# Designing a minibinder for a putative zinc-finger domain-containing protein

The target is a putative zinc-finger domain-containing protein.

Target sequence: MTCTEFLAILDDVIDESIAAETRTEIETHLKKCGHCEVVLNTTRKTIEIFRCHEIYELPTEVSERLHTKIMDRCKKVR

Starting minibinder: SSIVYELLMLYIKILNKELKKAKSEDEWIEVLDVASEVFLKEAAKFLEEEGISEEKKKKIMEALKDFIKNFAKLLKKIAKSGEWKLQ

Modelled complex:
Amino acid sequence: MTCTEFLAILDDVIDESIAAETRTEIETHLKKCGHCEVVLNTTRKTIEIFRCHEIYELPTEVSERLHTKIMDRCKKVR
Amino acid sequence: SSIVYELLMLYIKILNKELKKAKSEDEWIEVLDVASEVFLKEAAKFLEEEGISEEKKKKIMEALKDFIKNFAKLLKKIAKSGEWKLQ
């Protein structure tokens, strides 16, 4: 597993929606890559501070708007 | 789930999708910077639209900025190592 592959599934790793065989590969990668371990630990710590104290669900329209705005700006880079 | 949690997960999801489209190290780094800048701007607009108190908005934006700063720093180290190559 490369760092790019790990980062591509980071949201699934945080949500713990990873298949058992993939979990072993992730654990092996984190032992070898301190950068990815720091990213995961920092992300989990930040998210956990906020997860248990508030209840909110982001509207789908807002999620799509943010992605579209970012996608449009990223197209200009390419 | 908290609003900060939702925004952070959204940021990671959008960033991963846009970074997969990058075809060079320079493009990868610039997409990361642009996506981060636009996300913070649009997140601030969203919080204002939701009527979040200015004090709470400041705390949320500080958390987002701190995370994105550290996240981007690490991703740039990965890009410079030649590990940015895709799937």
């Amino acid at each position: 597993m490369t760092c790019t592959e790990f980062l591509a599934i980071l949201d699934d790793v945080i949500d713990e929606s990873i298949a058992a065989e993939t979990r072993t590969e992730i654990e092996t990668h984190l032992k070898k890559c301190g950068h990815c371990e720091v990213v995961l630990n920092t992300t989990r710590k930040t998210i956990e501070i906020f997860r248990c104290h508030e209840i909110y669900e982001l509207p789908t329209e807002v999620s799509e708007r943010l992605h579209t705005k970012i996608m449009d700006r990223c197209k200009k880079v390419r | 789930s908290s609003i900060v949690y939702e925004l952070l997960m959204l940021y990671i999801k959008i960033l991963n999708k846009e970074l997969k489209k990058a075809k060079s190290e320079d493009e990868w780094i610039e997409v990361l910077d642009v996506a981060s800048e636009v996300f913070l701007k649009e997140a601030a607009k969203f919080l204002e639209e939701e009527g979040i108190s200015e004090e709470k908005k400041k705390k949320i934006m500080e958390a987002l900025k701190d995370f994105i700063k550290n996240f981007a720093k690490l991703l740039k180290k990965i890009a410079k190592s030649g590990e940015w190559k895709l799937q």

All structures and binding effects described here come from computational prediction, not from experiments.

## Helix 3 and the surface around target C74

Round 1 tries L74F in the binder's third helix, and the predicted effect is negative. The leucine lies against target H35 and V39, and phenylalanine keeps both while also reaching V38. The added contact does not explain the setback, and the starting design remains the template.

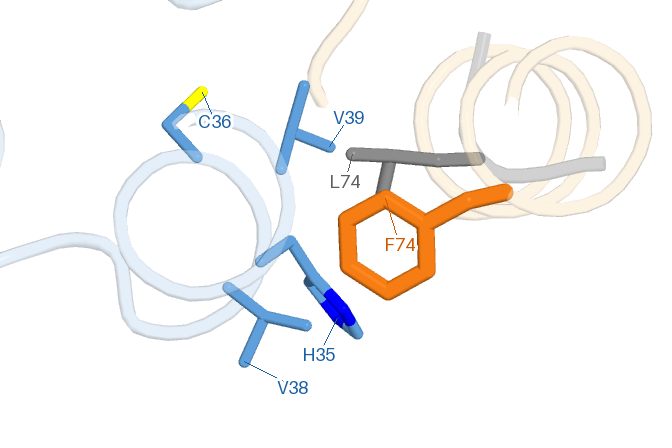
L74F beside target H35, V38 and V39, with the old side chain gray, the new one orange and target residues blue. The close-ups each come from a single predicted structure, whose polar contacts are dashed; some don't hold up in repeat predictions, and the text doesn't count them.

Round 2 puts I14F in helix 1, and predicted affinity is much lower. The isoleucine nestles among target L66, H67 and I70, whereas the ring sits farther along that helix, at M71 and C74. Binder L10 also loses target L58 and S63. The site probably suits a compact, branched side chain better than a rigid ring.

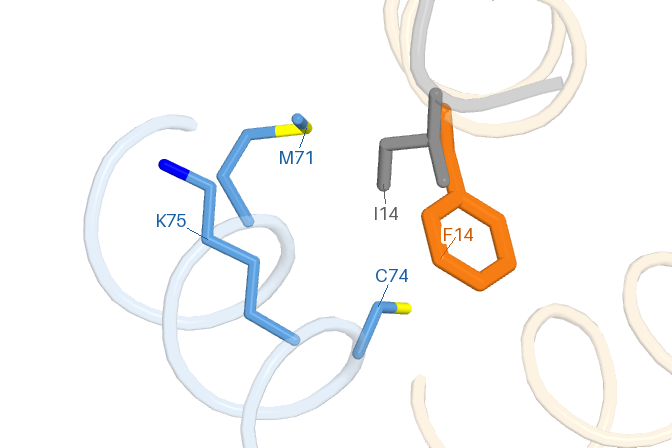
I14F near target M71 and C74, with the old binder laid onto the new pose.

With V31W in helix 2, round 3 yields a poorer predicted binder. Both side chains touch target C74, but binder E18 now loses its contact with C74, and binder E27 no longer rests against R78. The bulky indole may crowd its neighbours.

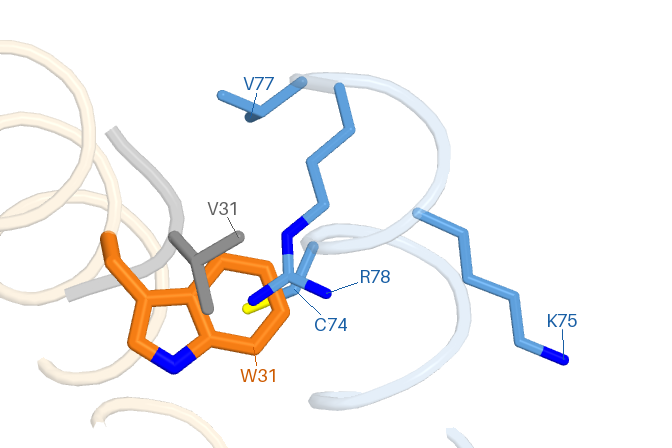
V31W with target C74, V77 and R78.

Round 4 combines S1M/E6K/I14F, with a strongly negative predicted effect. At the binder's N-terminus, M1 lacks the backbone hydrogen bond that S1 makes to target Y56, and K6 gives up the glutamate's packing on that tyrosine. F14 again moves to target M71 and C74, and the binder shifts position. I14F is costly enough alone that the other two substitutions cannot be judged.

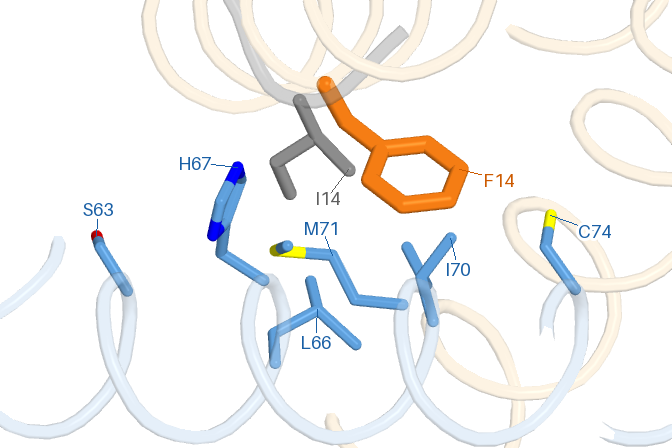
I14F with target L66, H67, I70, M71 and C74.

## The face around target L10 and V39

Round 5 tests I12W in helix 1, and predicted affinity drops. Tryptophan trades the isoleucine's contact with target L10 for one with L7, while binder M9 loses target I14. Both side chains are hydrophobic, so size and shape are the likely problem.

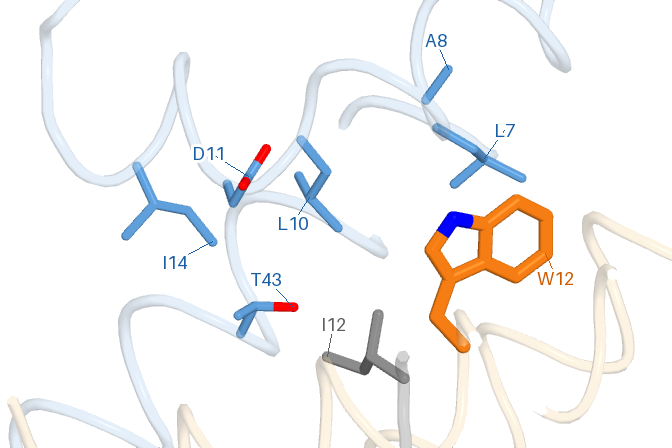
I12W among target L7, L10, D11 and I14.

F71R, in round 6, makes a poorer predicted binder. On helix 3, the phenylalanine covers target L10 and V39, and arginine replaces that packing with a hydrogen bond to T43. A polar link seems inadequate compensation for leaving a greasy patch uncovered.

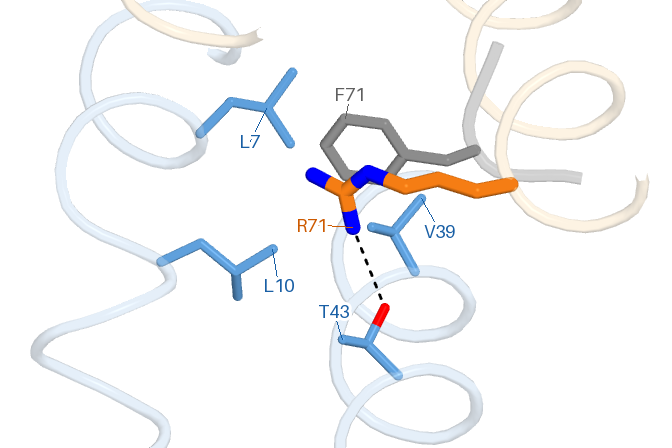
F71R with target L10, V39 and T43.

Round 7 brings W28F/A63K/L74D, and predicted affinity is higher. On helix 2, F28 grazes target T4, where tryptophan has no consistent partner. On helix 3, K63 touches target F50 just as alanine does, while D74 gives up the leucine's packing and only brushes V39 and T42. Binder F67 gains target I47. No single substitution can take the credit, but position 74 evidently need not be hydrophobic. All three enter the template.

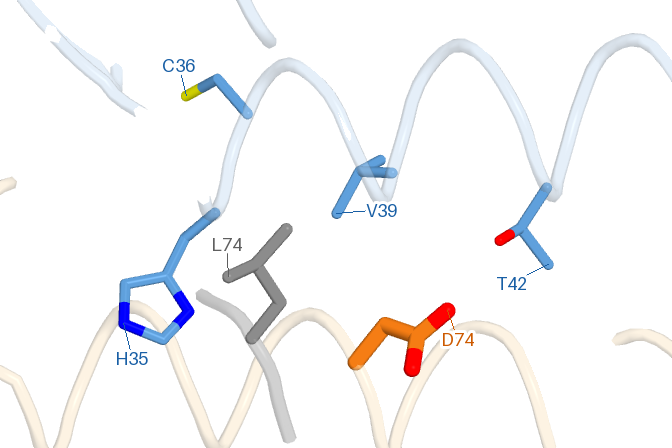
L74D near target H35, V39 and T42.

## Helix 1 and the site around target F50 and Y56

In round 8, the predicted effect of I3R is strongly negative. Arginine still lies against target Y56, as isoleucine does, but binder E6 loses Y56 and binder L10 loses L58. A long, charged side chain may unsettle the way this end of the helix meets the target's loop.

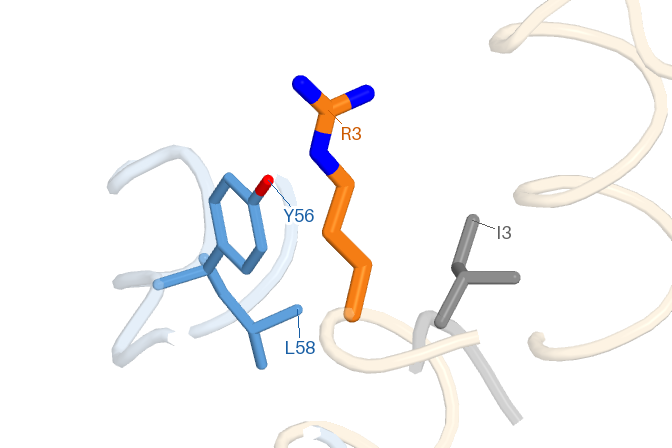
I3R beside target Y56 and L58.

Round 9 tries I12Q and produces a much poorer predicted binder. The template's isoleucine contacts target L10 and D11, while glutamine only skims L10 and T43. Binder Y5 also loses its hydrogen bond to target D15, and binder L8 parts from I47. Together with I12W, this suggests that position 12 needs a hydrophobic side chain of moderate size.

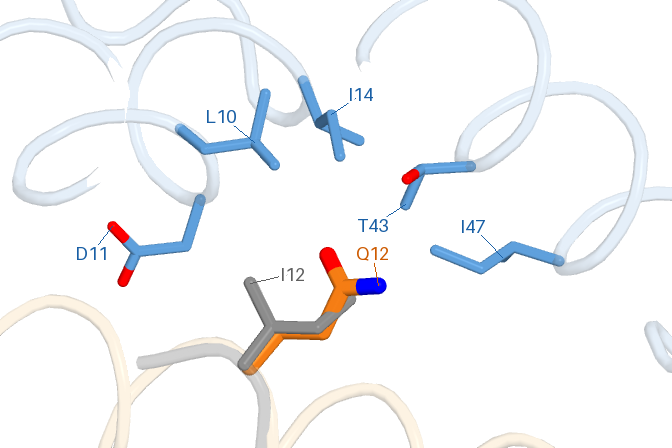
I12Q with target L10, D11, T43 and I47.

K63S leaves predicted affinity essentially unchanged in round 10. Serine touches target F50 as lysine does, although binder F67 loses target T46 and I47. The lysine's length and charge therefore seem to matter little. The template keeps K63.

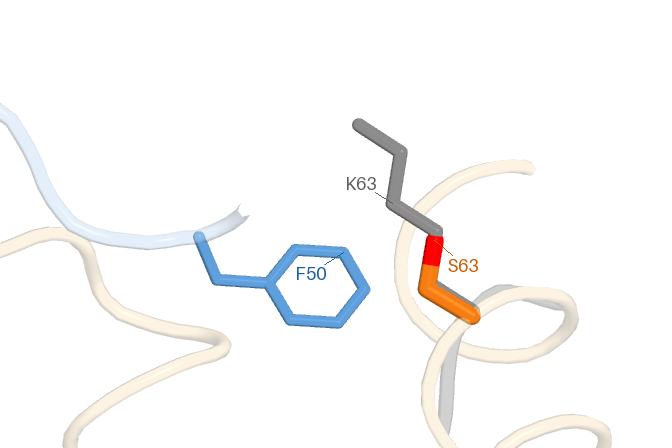
K63S next to target F50.

## Helix 2 and the middle of helix 1

Round 11 introduces A35W/V38Y/E50W on helix 2, and the predicted effect is sharply negative. In the template, binder A35 lightly touches target I70 and C74, binder V38 sits against K69, I70 and R73, and binder E50 has no regular partner. The variant cannot be placed reliably, so its contacts are unknown. Large rings at 35 and 38 may simply not fit against the target helix.

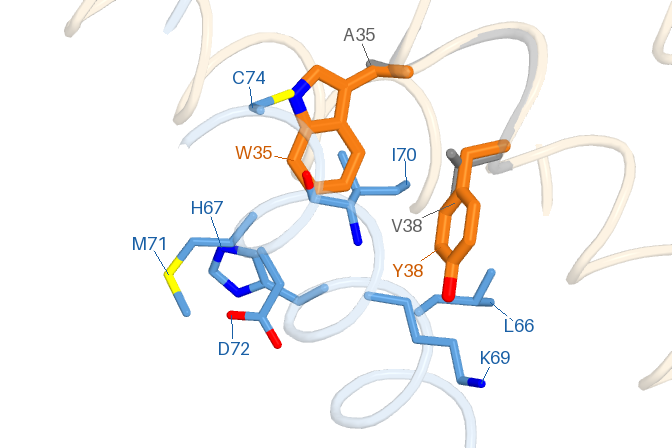
V38Y and A35W near target K69, I70 and C74, with the variant laid onto the earlier design's pose.

With L7M/N16A/F71A, round 12 gives much lower predicted affinity. Binder M7 retains the leucine's contact with target L58. A16 touches target L7 and A8 but lacks the asparagine's hydrogen bond to the L7 backbone, and A71 abandons the ring's packing on target L10 and T43. Given F71R, removing that ring is a plausible cause, though it is not tested alone here.

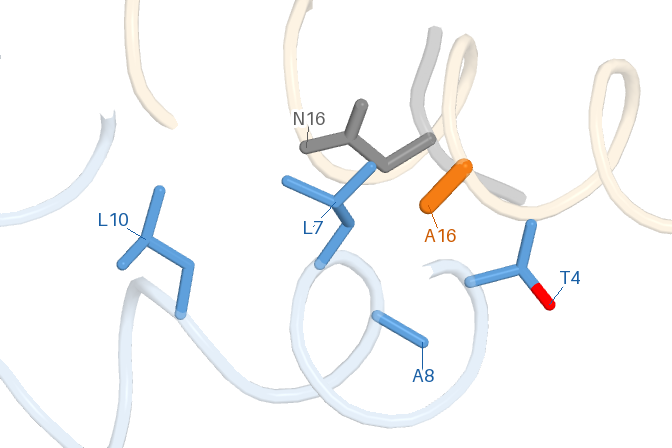
N16A beside target L7 and A8.

Round 13 tests E6D/E18R/E30D, a poorer predicted binder. The aspartates preserve the glutamates' contacts, D6 with target Y56 and L58, and D30 with V77. R18 still lies on target M71 and C74 and adds a hydrogen bond to the C74 backbone, but the salt bridge to R78 disappears. Placing a positive charge near that arginine may be the cost, though the shorter acids could contribute.

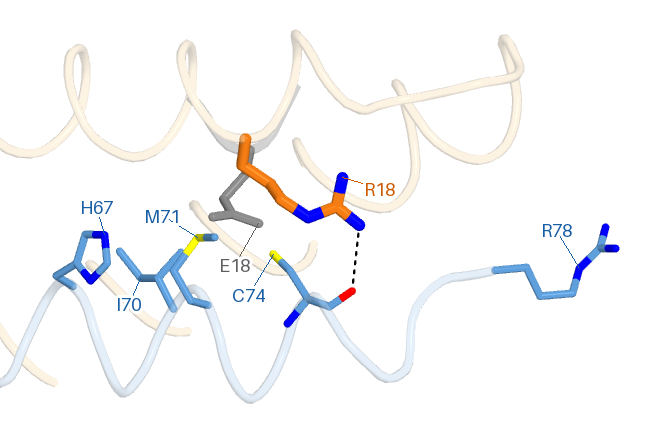
E18R with target M71, C74 and R78.

For N16G in round 14, the predicted effect is positive. Glycine gives up the asparagine's packing and backbone hydrogen bond with target L7, and only grazes L7 and A8. Meanwhile, binder F28 gains a contact with target L7. Glycine usually destabilizes a helix, but here removing the side chain may let the surfaces settle together. G16 joins the template.

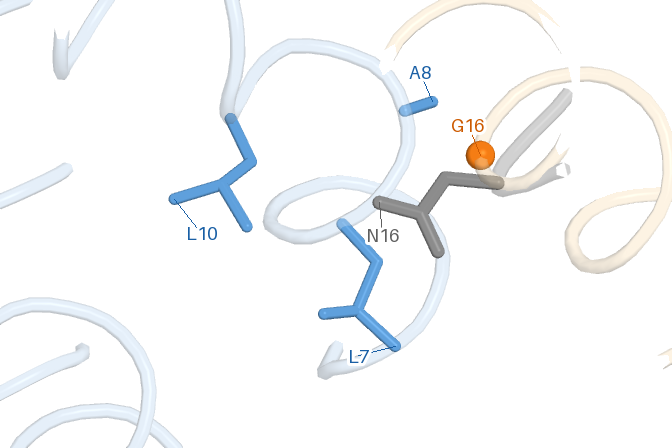
N16G facing target L7, A8 and L10.

## The target-facing side of helix 1

Round 15 makes V4A/E6Q/K63L, and predicted affinity is lower. Alanine loses the valine's hold on target F50. Q6 keeps target Y56 and L58 and adds a hydrogen bond to the Y56 backbone, while L63 touches F50 as lysine does. The missing valine contact is the most visible loss, but the three effects cannot be separated.

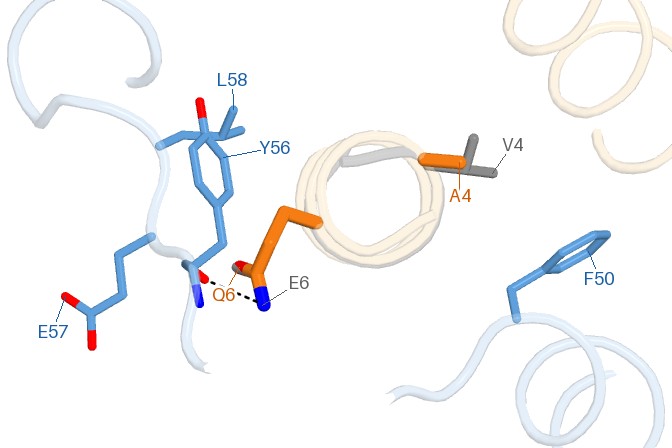
E6Q and V4A with target F50, Y56 and L58.

I3A/L8A/L10A gives a far poorer predicted binder in round 16. A3 still touches target Y56, but A8 keeps only F50 and loses I47. A10 just skims target L58 and S63, where leucine packs against both and against L66. Trimming these side chains probably leaves gaps along the hydrophobic face.

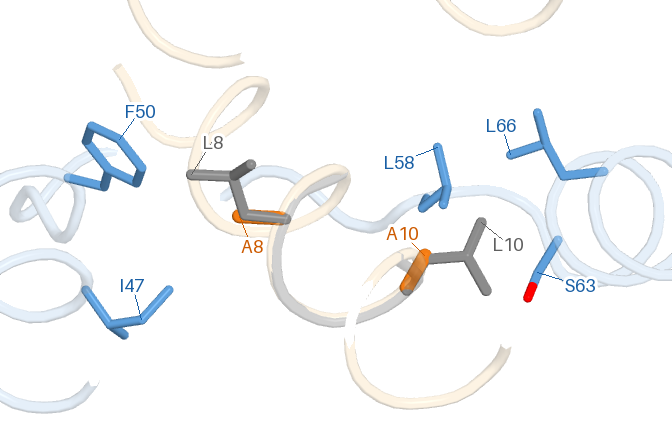
L10A and L8A with target I47, F50, L58, S63 and L66.

Round 17 tries Y5F/L7E/M9K, with a negative predicted effect. F5 retains the tyrosine's packing on target I47, F50 and R51 but, lacking a hydroxyl, loses its hydrogen bonds to D15 and R51. E7 places a charge against hydrophobic target L58. K9 forms a salt bridge with target D15 while surrendering the methionine's contacts with D11, I14 and I47. Any of these exchanges could outweigh the new ion pair.

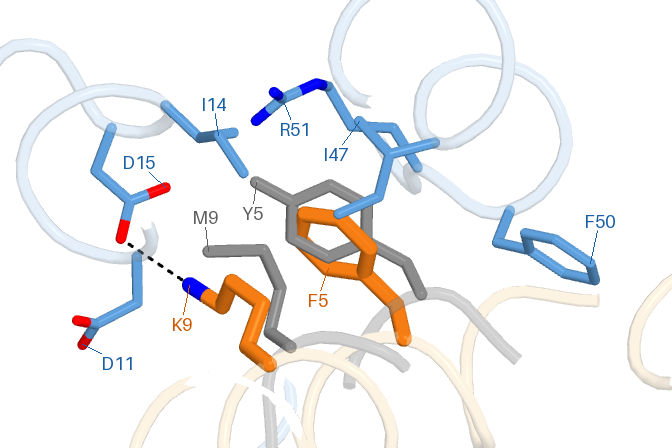
Y5F and M9K among target D11, I14, D15, I47 and R51.

Round 18 isolates L8A, and predicted affinity falls. Alanine again touches target F50 but cannot reach I47, and binder M9 loses target D15. The leucine's reach appears useful. The penalty is milder than in round 16, suggesting that I3A, L10A or both add to the loss there.

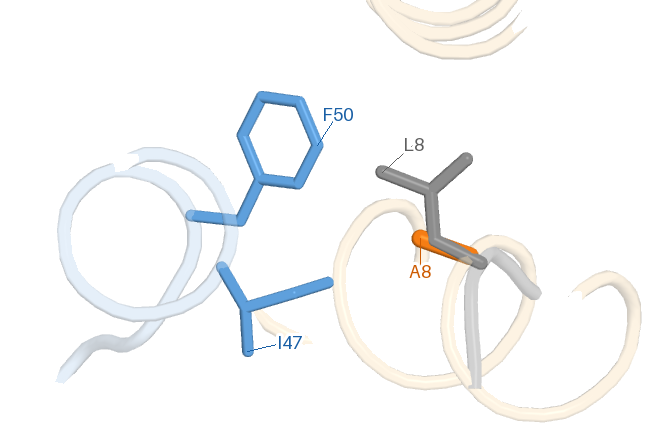
L8A beside target I47 and F50.

In round 19, I14F/G16Q/L75F is a much poorer predicted binder. F14 leaves target L66, H67 and I70 and merely brushes M71. Q16 reaches beyond glycine to hydrogen bond with target D11 and the backbone of L7 and A8. On helix 3, F75 keeps the leucine's contact with target L7 but loses V39. I14F alone could account for the result, so the other two remain uncertain.

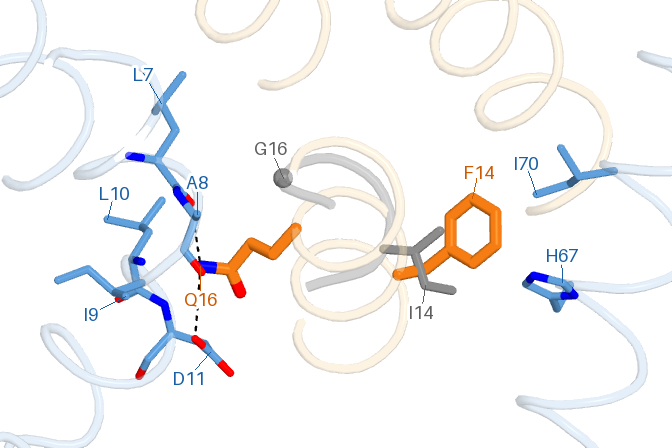
G16Q and I14F with target L7, A8, D11, H67 and I70.

## What this target wants

The best design is the round 14 template, carrying N16G/W28F/A63K/L74D. It is a far better predicted binder than the starting design, and its interface is modelled with confidence.

Final sequence: SSIVYELLMLYIKILGKELKKAKSEDEFIEVLDVASEVFLKEAAKFLEEEGISEEKKKKIMEKLKDFIKNFAKDLKKIAKSGEWKLQ

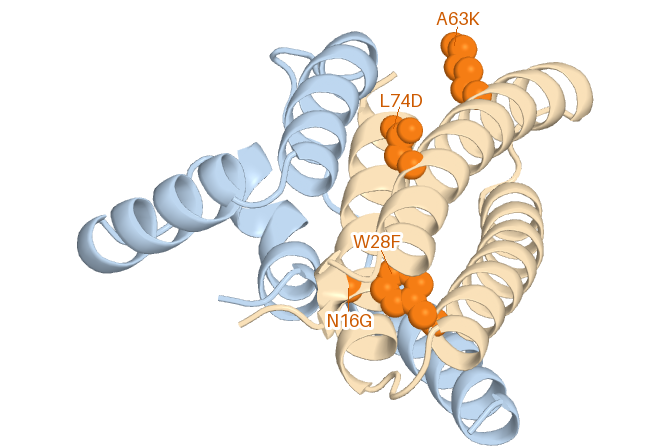
The final complex, with the target pale blue, the binder pale orange and side chains that differ from the start as orange spheres.

The predictions favor a helix 1 lined with medium-sized hydrophobic side chains: I3 against target Y56, L8 against I47 and F50, I12 against L10, and I14 among L66, H67 and I70. On helix 3, they favor keeping the F71 ring over target L10. Where the binder passes target L7 and A8, they prefer glycine to asparagine at position 16.

Evidence from combined substitutions is less certain, but supports keeping binder V4 and L10 for packing, Y5 for hydrogen bonds to target D15 and R51, and E18 opposite target R78. Binder position 63 accepts lysine or serine, and position 74 can hold aspartate in the company of F28 and K63.

The predictions disfavor aromatic rings at binder positions 12, 14, 31 and 74, and possibly at 35 and 38. They also disfavor arginine at 3 or 71, glutamine at 12 and alanine at 8. Overall, they favor closely fitted hydrophobic packing over extra bulk or a new polar contact gained at its expense.